How does a small protein hold on to a surface where aromatic rings and cysteines lie right beside charged side chains? It has to cover the oily parts without stranding the charges away from water or a partner. That is the problem posed by this largely helical site on an XkdX family protein from Bacillus, and our candidate is a minibinder of 82 residues.

The target's sequence: MEWFKCIQYCYSWKAYNDEDVAKYVELGKITDIQYKEITGKEYPFPSDVPSGETDEPAGVELNKEG

The starting binder's sequence: LPKAKSPEEAVEAFKSMSPDEIRAALKRMLAKDVPDSEKTRRIIDDLAEKLLRLILRFLKSGDRSPDELEYMYFAQSLIAAQ

Backbone model:
Amino acid sequence: MEWFKCIQYCYSWKAYNDEDVAKYVELGKITDIQYKEITGKEYPFPSDVPSGETDEPAGVELNKEG
Amino acid sequence: LPKAKSPEEAVEAFKSMSPDEIRAALKRMLAKDVPDSEKTRRIIDDLAEKLLRLILRFLKSGDRSPDELEYMYFAQSLIAAQ
């Protein structure tokens, strides 16, 4: 868990921006959940994001039923 | 690289290393379990430089905060774990 703490410090000191933290997710050092805990923002997955970037409905299923 | 047992030991470990040694250690740490590719090497190089600048900055500081000490301790622990 040392990665999470180290990255969190770097972000709080403004040594890392959102993009830098995202690089750690890409390297597999932290998860997208940890990215959100550090930045307060949703991880920008390379796949399409069905909800906007400003406000996301909780529990959106990609199962297109009903 | 010997694992520090305290934040103070981590500071001393970094002080005994040259900037080049720290950079190499950071790059090895970042590269652990990462597929080697042009993209990942560029990411690793960029992140290693930013981590190195912070470590060197804090090593030059005469008055390090508890958070700065904890950062250096975690960074040294990560480097030692590989």

Every structure and every effect on binding here is a computer prediction, and nothing is measured. Each variant is made from the working design, the best so far, and compared with it. Replacements are always in the binder, while a name such as W13 means a target residue unless I call it the binder's.

Start in the binder's fourth helix, with a glutamate that rests against W13. Before I write down E to F at position 68, tell me: does it hurt binding? No, it is predicted to be essentially neutral. The phenylalanine also rests against W13, so a ring seems to add little here, and the glutamate stays.

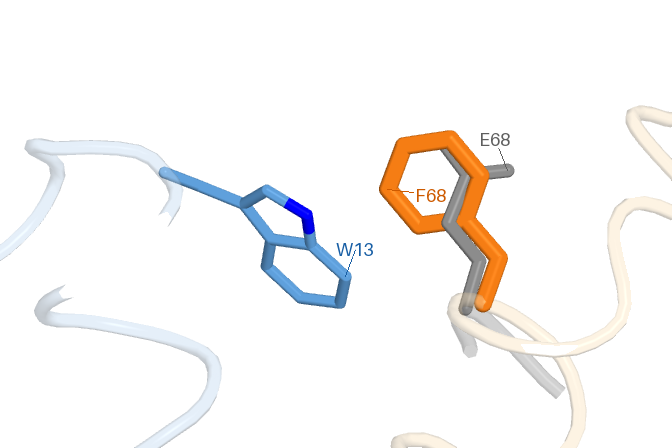
E to F at position 68 is shown beside W13, with the old side chain gray, the new one orange and the target's residues blue. Here and below, any dashes link polar atoms that lie close in one sampled model; the text counts only contacts that most of the models share.

The binder's L30, in its second helix, touches W3 and Y24 and makes a backbone hydrogen bond to K29, while its F58, in the third, touches W13. Would L to W at position 30, with F to Y at position 58, tighten or loosen the grip? Loosen it, by prediction. Both new residues keep those contacts, but the binder's L51 leaves Y16. Added bulk may disturb the fit, though neither replacement can be blamed alone.

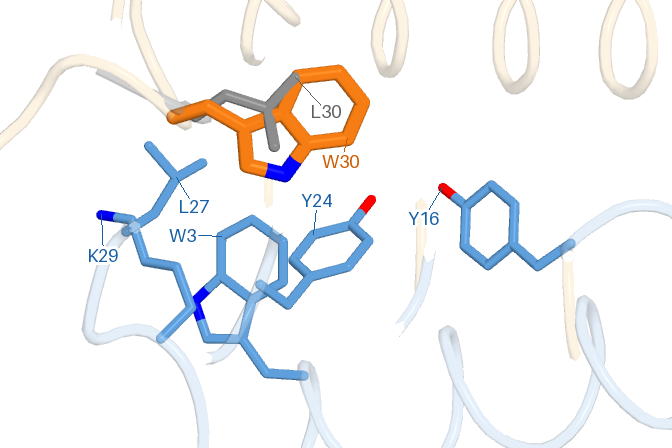
L to W at position 30 is shown with W3, Y16, Y24, L27 and K29.

What is the expected outcome of F to I at position 74, where the fourth helix lays a ring against E2, K5, C6 and Y9? Probably improved binding, and this becomes the working design. Isoleucine gives up Y9 and keeps the rest, so perhaps a smaller side chain lets the helix settle more comfortably.

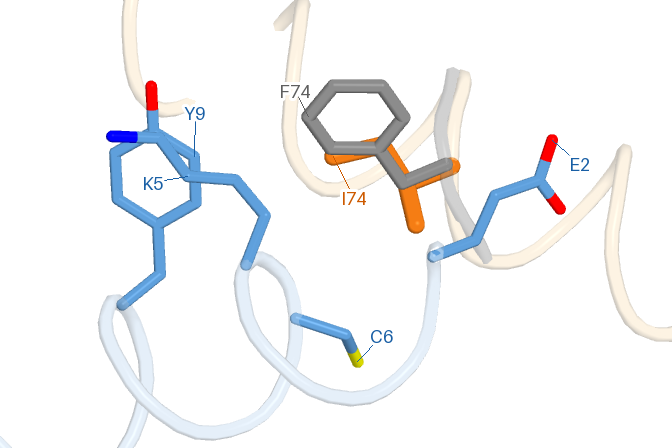
F to I at position 74 is shown with E2, K5, C6 and Y9.

A methionine in the second helix leans on W3. Does M to I at position 29 hurt? Yes, predicted binding suffers. Isoleucine still meets W3, but the fourth helix rearranges its contacts: the binder's D67 loses Y9, and its E70 takes over from its E68 at W13. A branched side chain may nudge the whole binder.

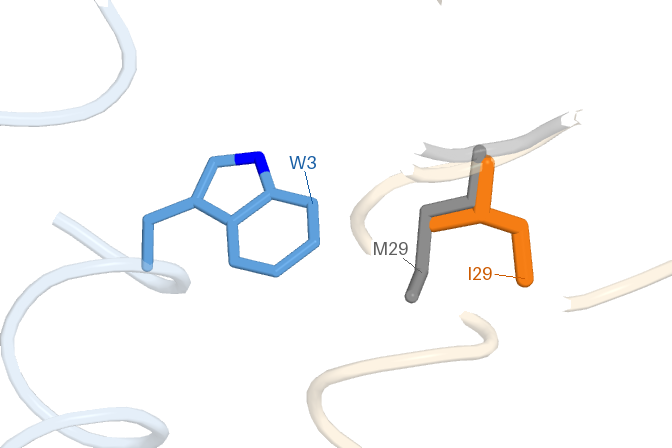
M to I at position 29 is shown beside W3.

In the third helix, a leucine lies among Y16, D20, K23 and Y24. Would L to K at position 47 strengthen or weaken the hold? Likely neither, says the prediction, so leucine stays. Lysine keeps those neighbours and adds a salt bridge to D20, while the binder's D46 loses its bridge to K23 and its L51 loses Y16. The gains and losses may cancel.

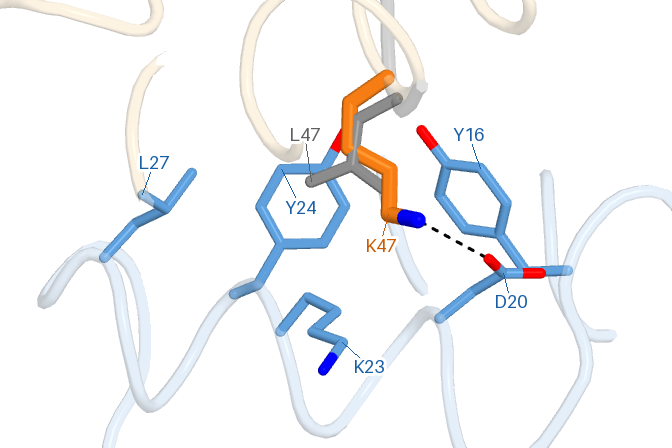
L to K at position 47 is shown with Y16, D20, K23, Y24 and L27.

One turn along, another leucine touches Y16. What should we expect from L to D at position 51? Greatly diminished binding is predicted. The variant cannot be placed on the target with confidence, so there are no new contacts to read. A plausible cause is the cost of putting a charge where an oily side chain sat.

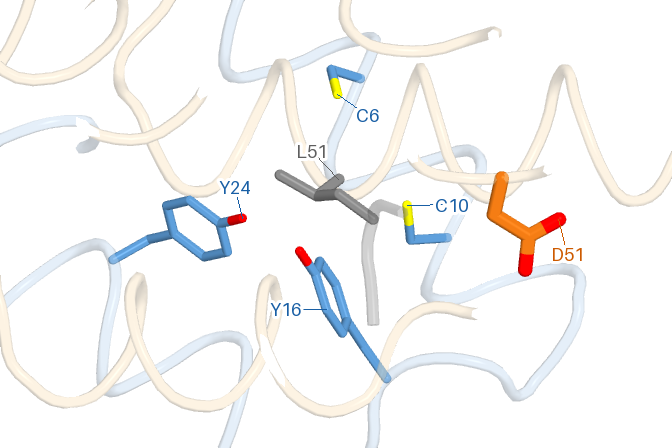
L to D at position 51 is shown near C6, C10, Y16 and Y24, with the variant laid onto the earlier design's pose.

The binder's L54 touches C10, W13 and A15, and its Y71 spans C6, Y9, C10 and W13. Is there any harm in L to I at position 54 together with Y to I at position 71? Yes, computed binding weakens. Position 54 loses W13, position 71 loses C10, and the binder's L47 and L51 come away from Y16. Isoleucine branches close to the backbone and may fill these spaces poorly, but the two effects cannot be separated.

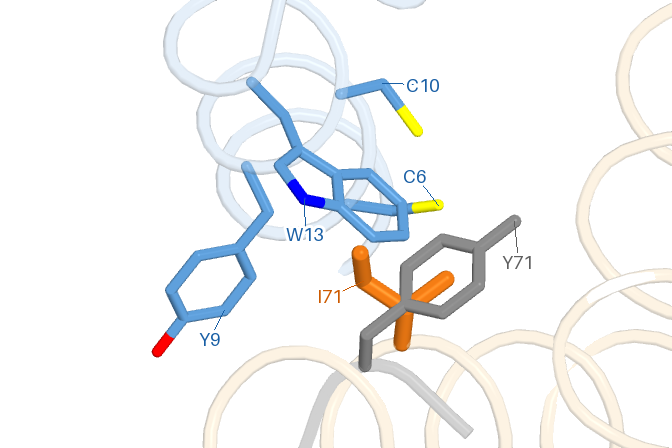
Y to I at position 71 is shown with C6, Y9, C10 and W13.

Take that same leucine, against C10, W13 and A15, and a third-helix threonine that touches L27. Would T to W at position 40, with L to V at position 54, tighten or loosen the grip? Loosen it a great deal, in the model. The binder shifts, with tryptophan meeting W3, L27 and K29 and valine meeting Y9 and W13, while the binder's L30 loses Y24 and its hydrogen bond to K29. Enlarging one end of the helix while trimming the other may tip it.

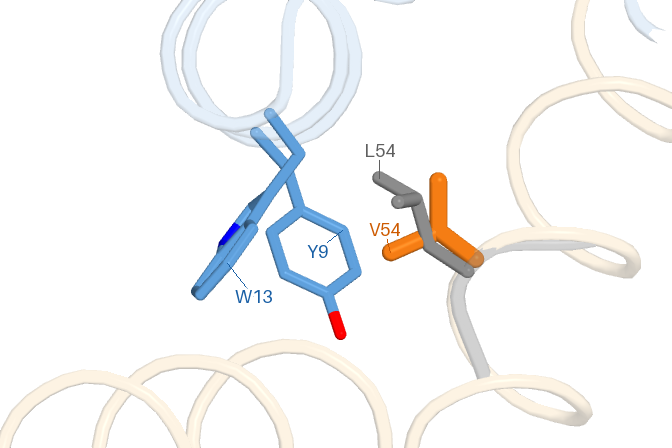
L to V at position 54 is shown near Y9 and W13, with the old binder laid onto the new pose.

Return to the leucine among Y16, D20, K23 and Y24. What is the expected outcome of L to V at position 47? Probably diminished binding. Valine keeps K23 and Y24 but falls short of Y16 and D20. Since the longer lysine is tolerated, reach seems to matter more here than oiliness alone.

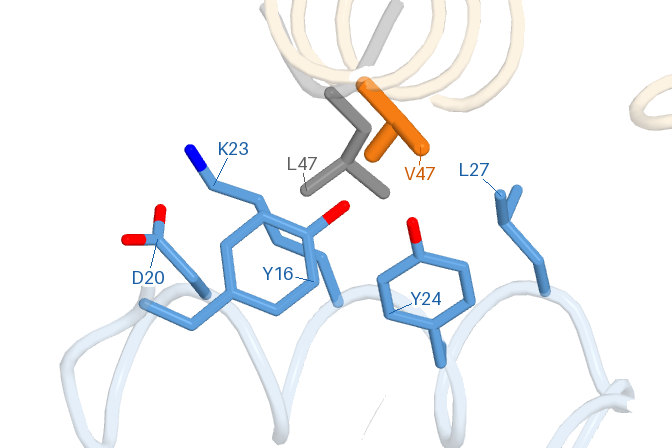
L to V at position 47 is shown with Y16, D20, K23, Y24 and L27.

Before I write down L to W at position 54, where leucine touches C10, W13 and A15, tell me: does it cost us anything? Yes, binding is predicted to suffer. Tryptophan retains W13 and A15 but loses C10, suggesting that its broad rings cannot settle where leucine does.

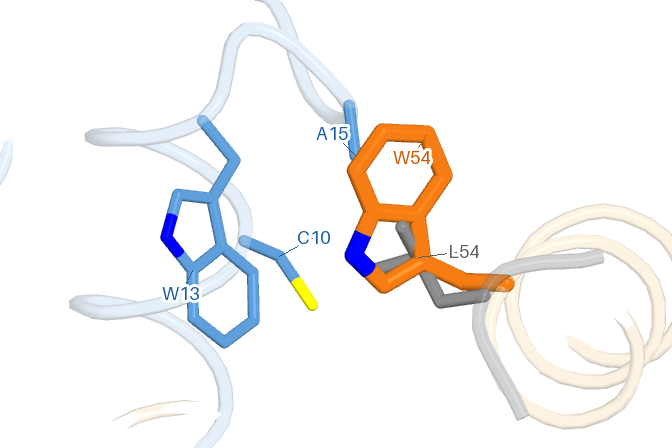
L to W at position 54 is shown with C10, W13 and A15.

Now consider the fourth-helix tyrosine lying across C6, Y9, C10 and W13. Would Y to Q at position 71 firm up or slacken the hold? The modelled hold slackens. Glutamine only grazes W13, and although the binder's I74 picks up Y9 and C10, its L47 loses Y16 and D20. A flexible polar amide appears a poor substitute for a flat ring on this patch.

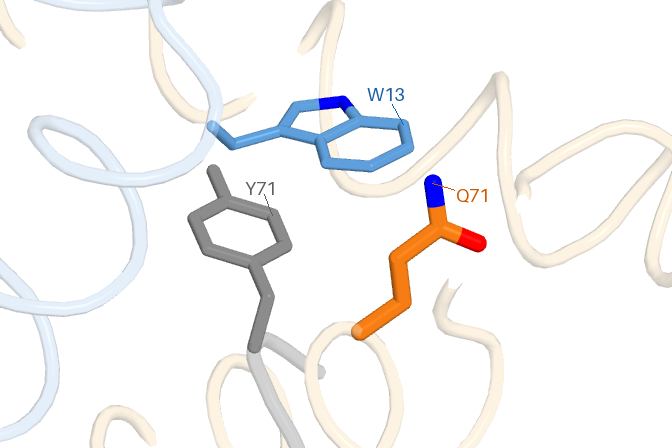
Y to Q at position 71 is shown near W13, with the old binder laid onto the new pose.

What do we expect of E to I at position 68, back at the glutamate beside W13? Probably unchanged binding, and the working design stands. Isoleucine keeps the W13 contact, while the binder's L54 loses C10. As with phenylalanine, extra oiliness here brings no evident reward.

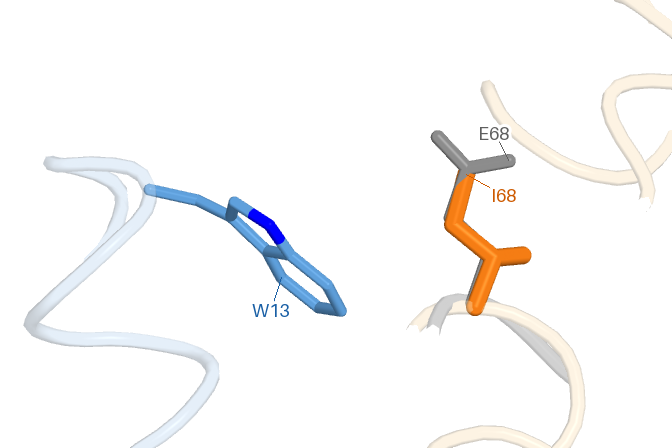
E to I at position 68 is shown beside W13.

Does Y to F at position 71 do damage, taking the hydroxyl from the ring that covers C6, Y9, C10 and W13? No, it is actually predicted to help, and it joins the working design. Phenylalanine has the same neighbours, so the contacts do not explain the gain. Possibly the hydroxyl pays a price for leaving water and gets no hydrogen bond in return.

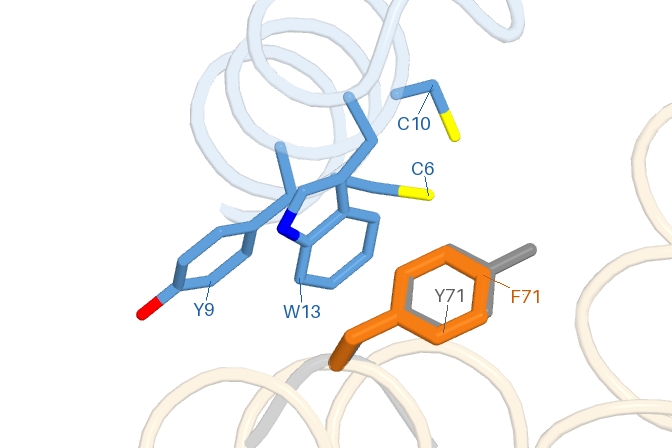
Y to F at position 71 is shown with C6, Y9, C10 and W13.

The binder's L30 meets W3, Y24 and K29, and its K50 lies against Y16 and forms a salt bridge with D20, close to the like charge of K23. Would L to F at position 30, with K to R at position 50, tighten or loosen the grip? Loosen it, as computed. Phenylalanine keeps the leucine's contacts, and arginine keeps Y16 and the bridge while adding a hydrogen bond to the backbone of A15. Yet the binder's L47 and L51 both lose Y16, so either larger residue may be crowding the interface.

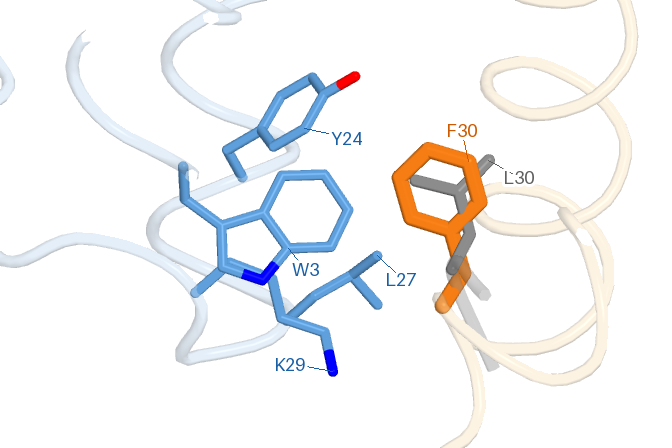
L to F at position 30 is shown with W3, Y24, L27 and K29.

A third-helix lysine forms a salt bridge with E26, and the binder's E68 still touches W13. What is the expected outcome of K to R at position 39 with E to V at position 68? Probably improved binding, and both are carried forward. Arginine keeps the bridge and also lies against E26, while valine touches W13. The neutral results at position 68 make arginine a tempting explanation, but no variant isolates it.

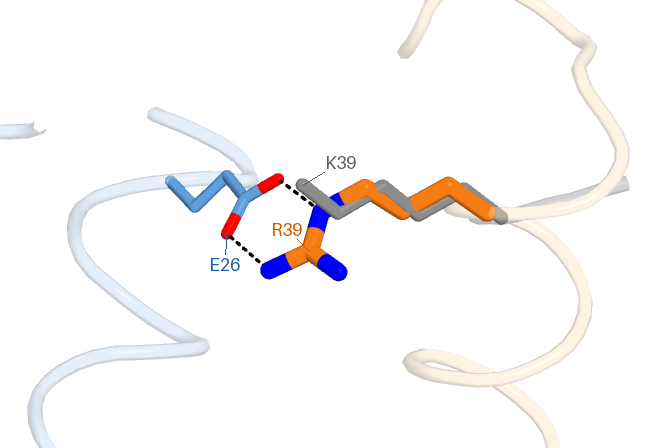
K to R at position 39 is shown beside E26.

The binder's K50 touches Y16 and pairs with D20, and its E70 touches and hydrogen-bonds to Y9. Tell me, does K to M at position 50, with E to I at position 70, hurt? Yes, predicted binding drops. The new side chains keep their neighbours but forfeit the salt bridge and the hydrogen bond, and either loss could contribute.

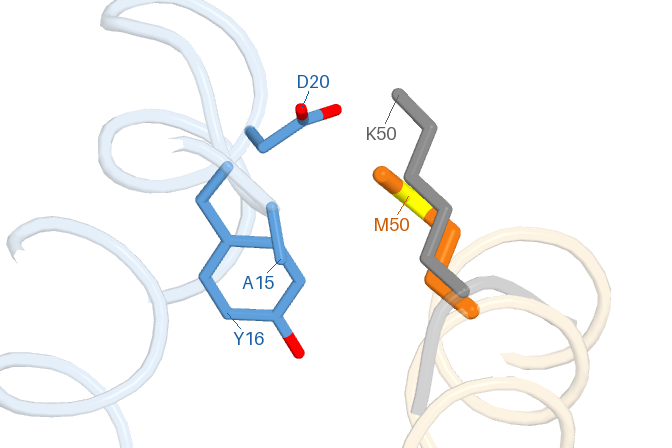
K to M at position 50 is shown with A15, Y16 and D20.

Would E to M at position 70 alone, replacing that hydrogen-bonding partner of Y9, strengthen or weaken the hold? Likely neither, in the model, and glutamate remains. Methionine rests on Y9 without the bond, and the binder's D67 loses its own bond to Y9. These bonds seem dispensable, which points to position 50, or to isoleucine's shape, in the previous variant.

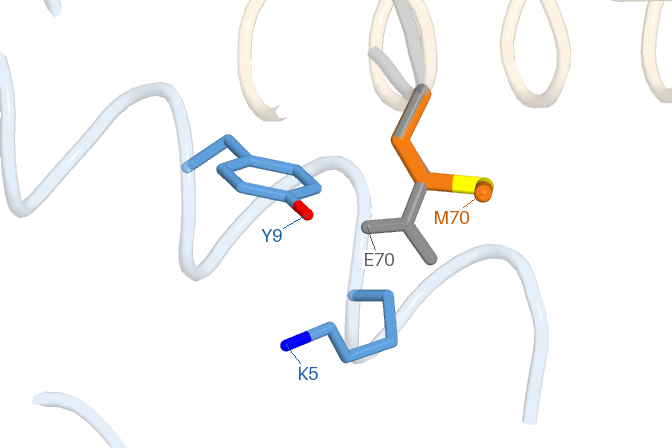
E to M at position 70 is shown with K5 and Y9.

What should we expect from L to F at position 47, at the leucine touching Y16, D20, K23 and Y24? Predicted binding is about the same, so leucine is kept. The ring reaches all of these and L27 too, but the binder's I44 loses L27 and its D46 loses the bridge to K23. It looks like an even trade.

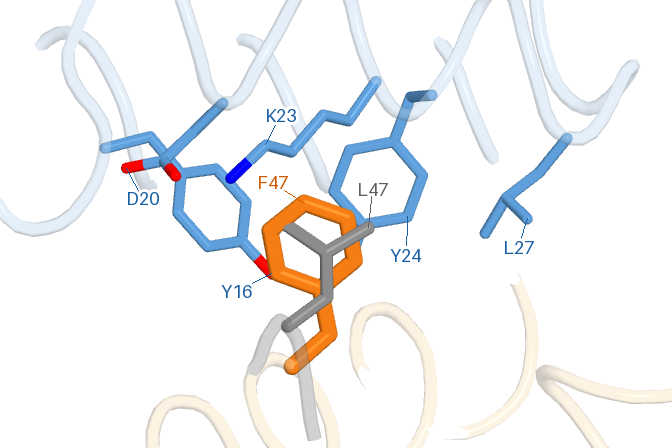
L to F at position 47 is shown with Y16, D20, K23, Y24 and L27.

The best design overall therefore carries K to R at position 39, E to V at position 68, Y to F at position 71 and F to I at position 74. It is predicted to bind far better than the start, with a confidently modelled interface.

Its sequence: LPKAKSPEEAVEAFKSMSPDEIRAALKRMLAKDVPDSERTRRIIDDLAEKLLRLILRFLKSGDRSPDVLEFMYIAQSLIAAQ

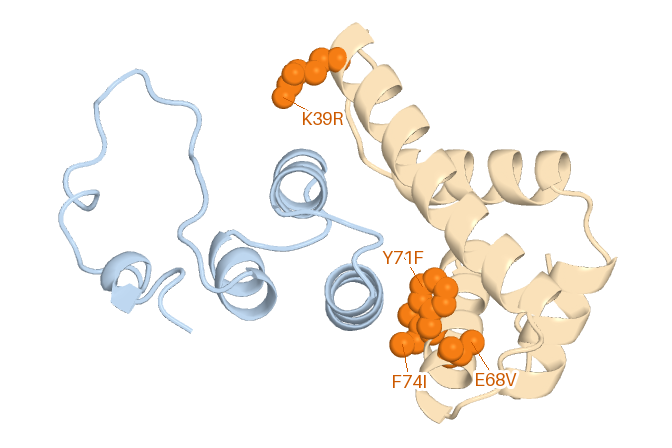
The whole final complex is shown with the target pale blue, the binder pale orange and the side chains that differ from the start as orange spheres.

So what does this target want from a binder? The predictions favor a closely fitted, oily centre: phenylalanine at position 71 over C6, Y9, C10 and W13, isoleucine at position 74 beside C6, and leucines at positions 51 and 54 against Y16 and C10 respectively. Position 47 seems to need enough length to reach Y16 and D20, which leucine, lysine and phenylalanine all supply. Near W3, they favor keeping methionine at position 29 and, on the evidence of paired replacements only, leucine at position 30.

Around that centre, the favored design sets positive side chains against the target's acids, arginine at position 39 for E26 and lysine at position 50 for D20, though neither is tested alone. Positions 68 and 70 are more forgiving. The predictions argue against aspartate at position 51 and against combining tryptophan at position 40 with valine at position 54 above all, and then against shortening position 47, enlarging position 54 or giving up the ring at position 71.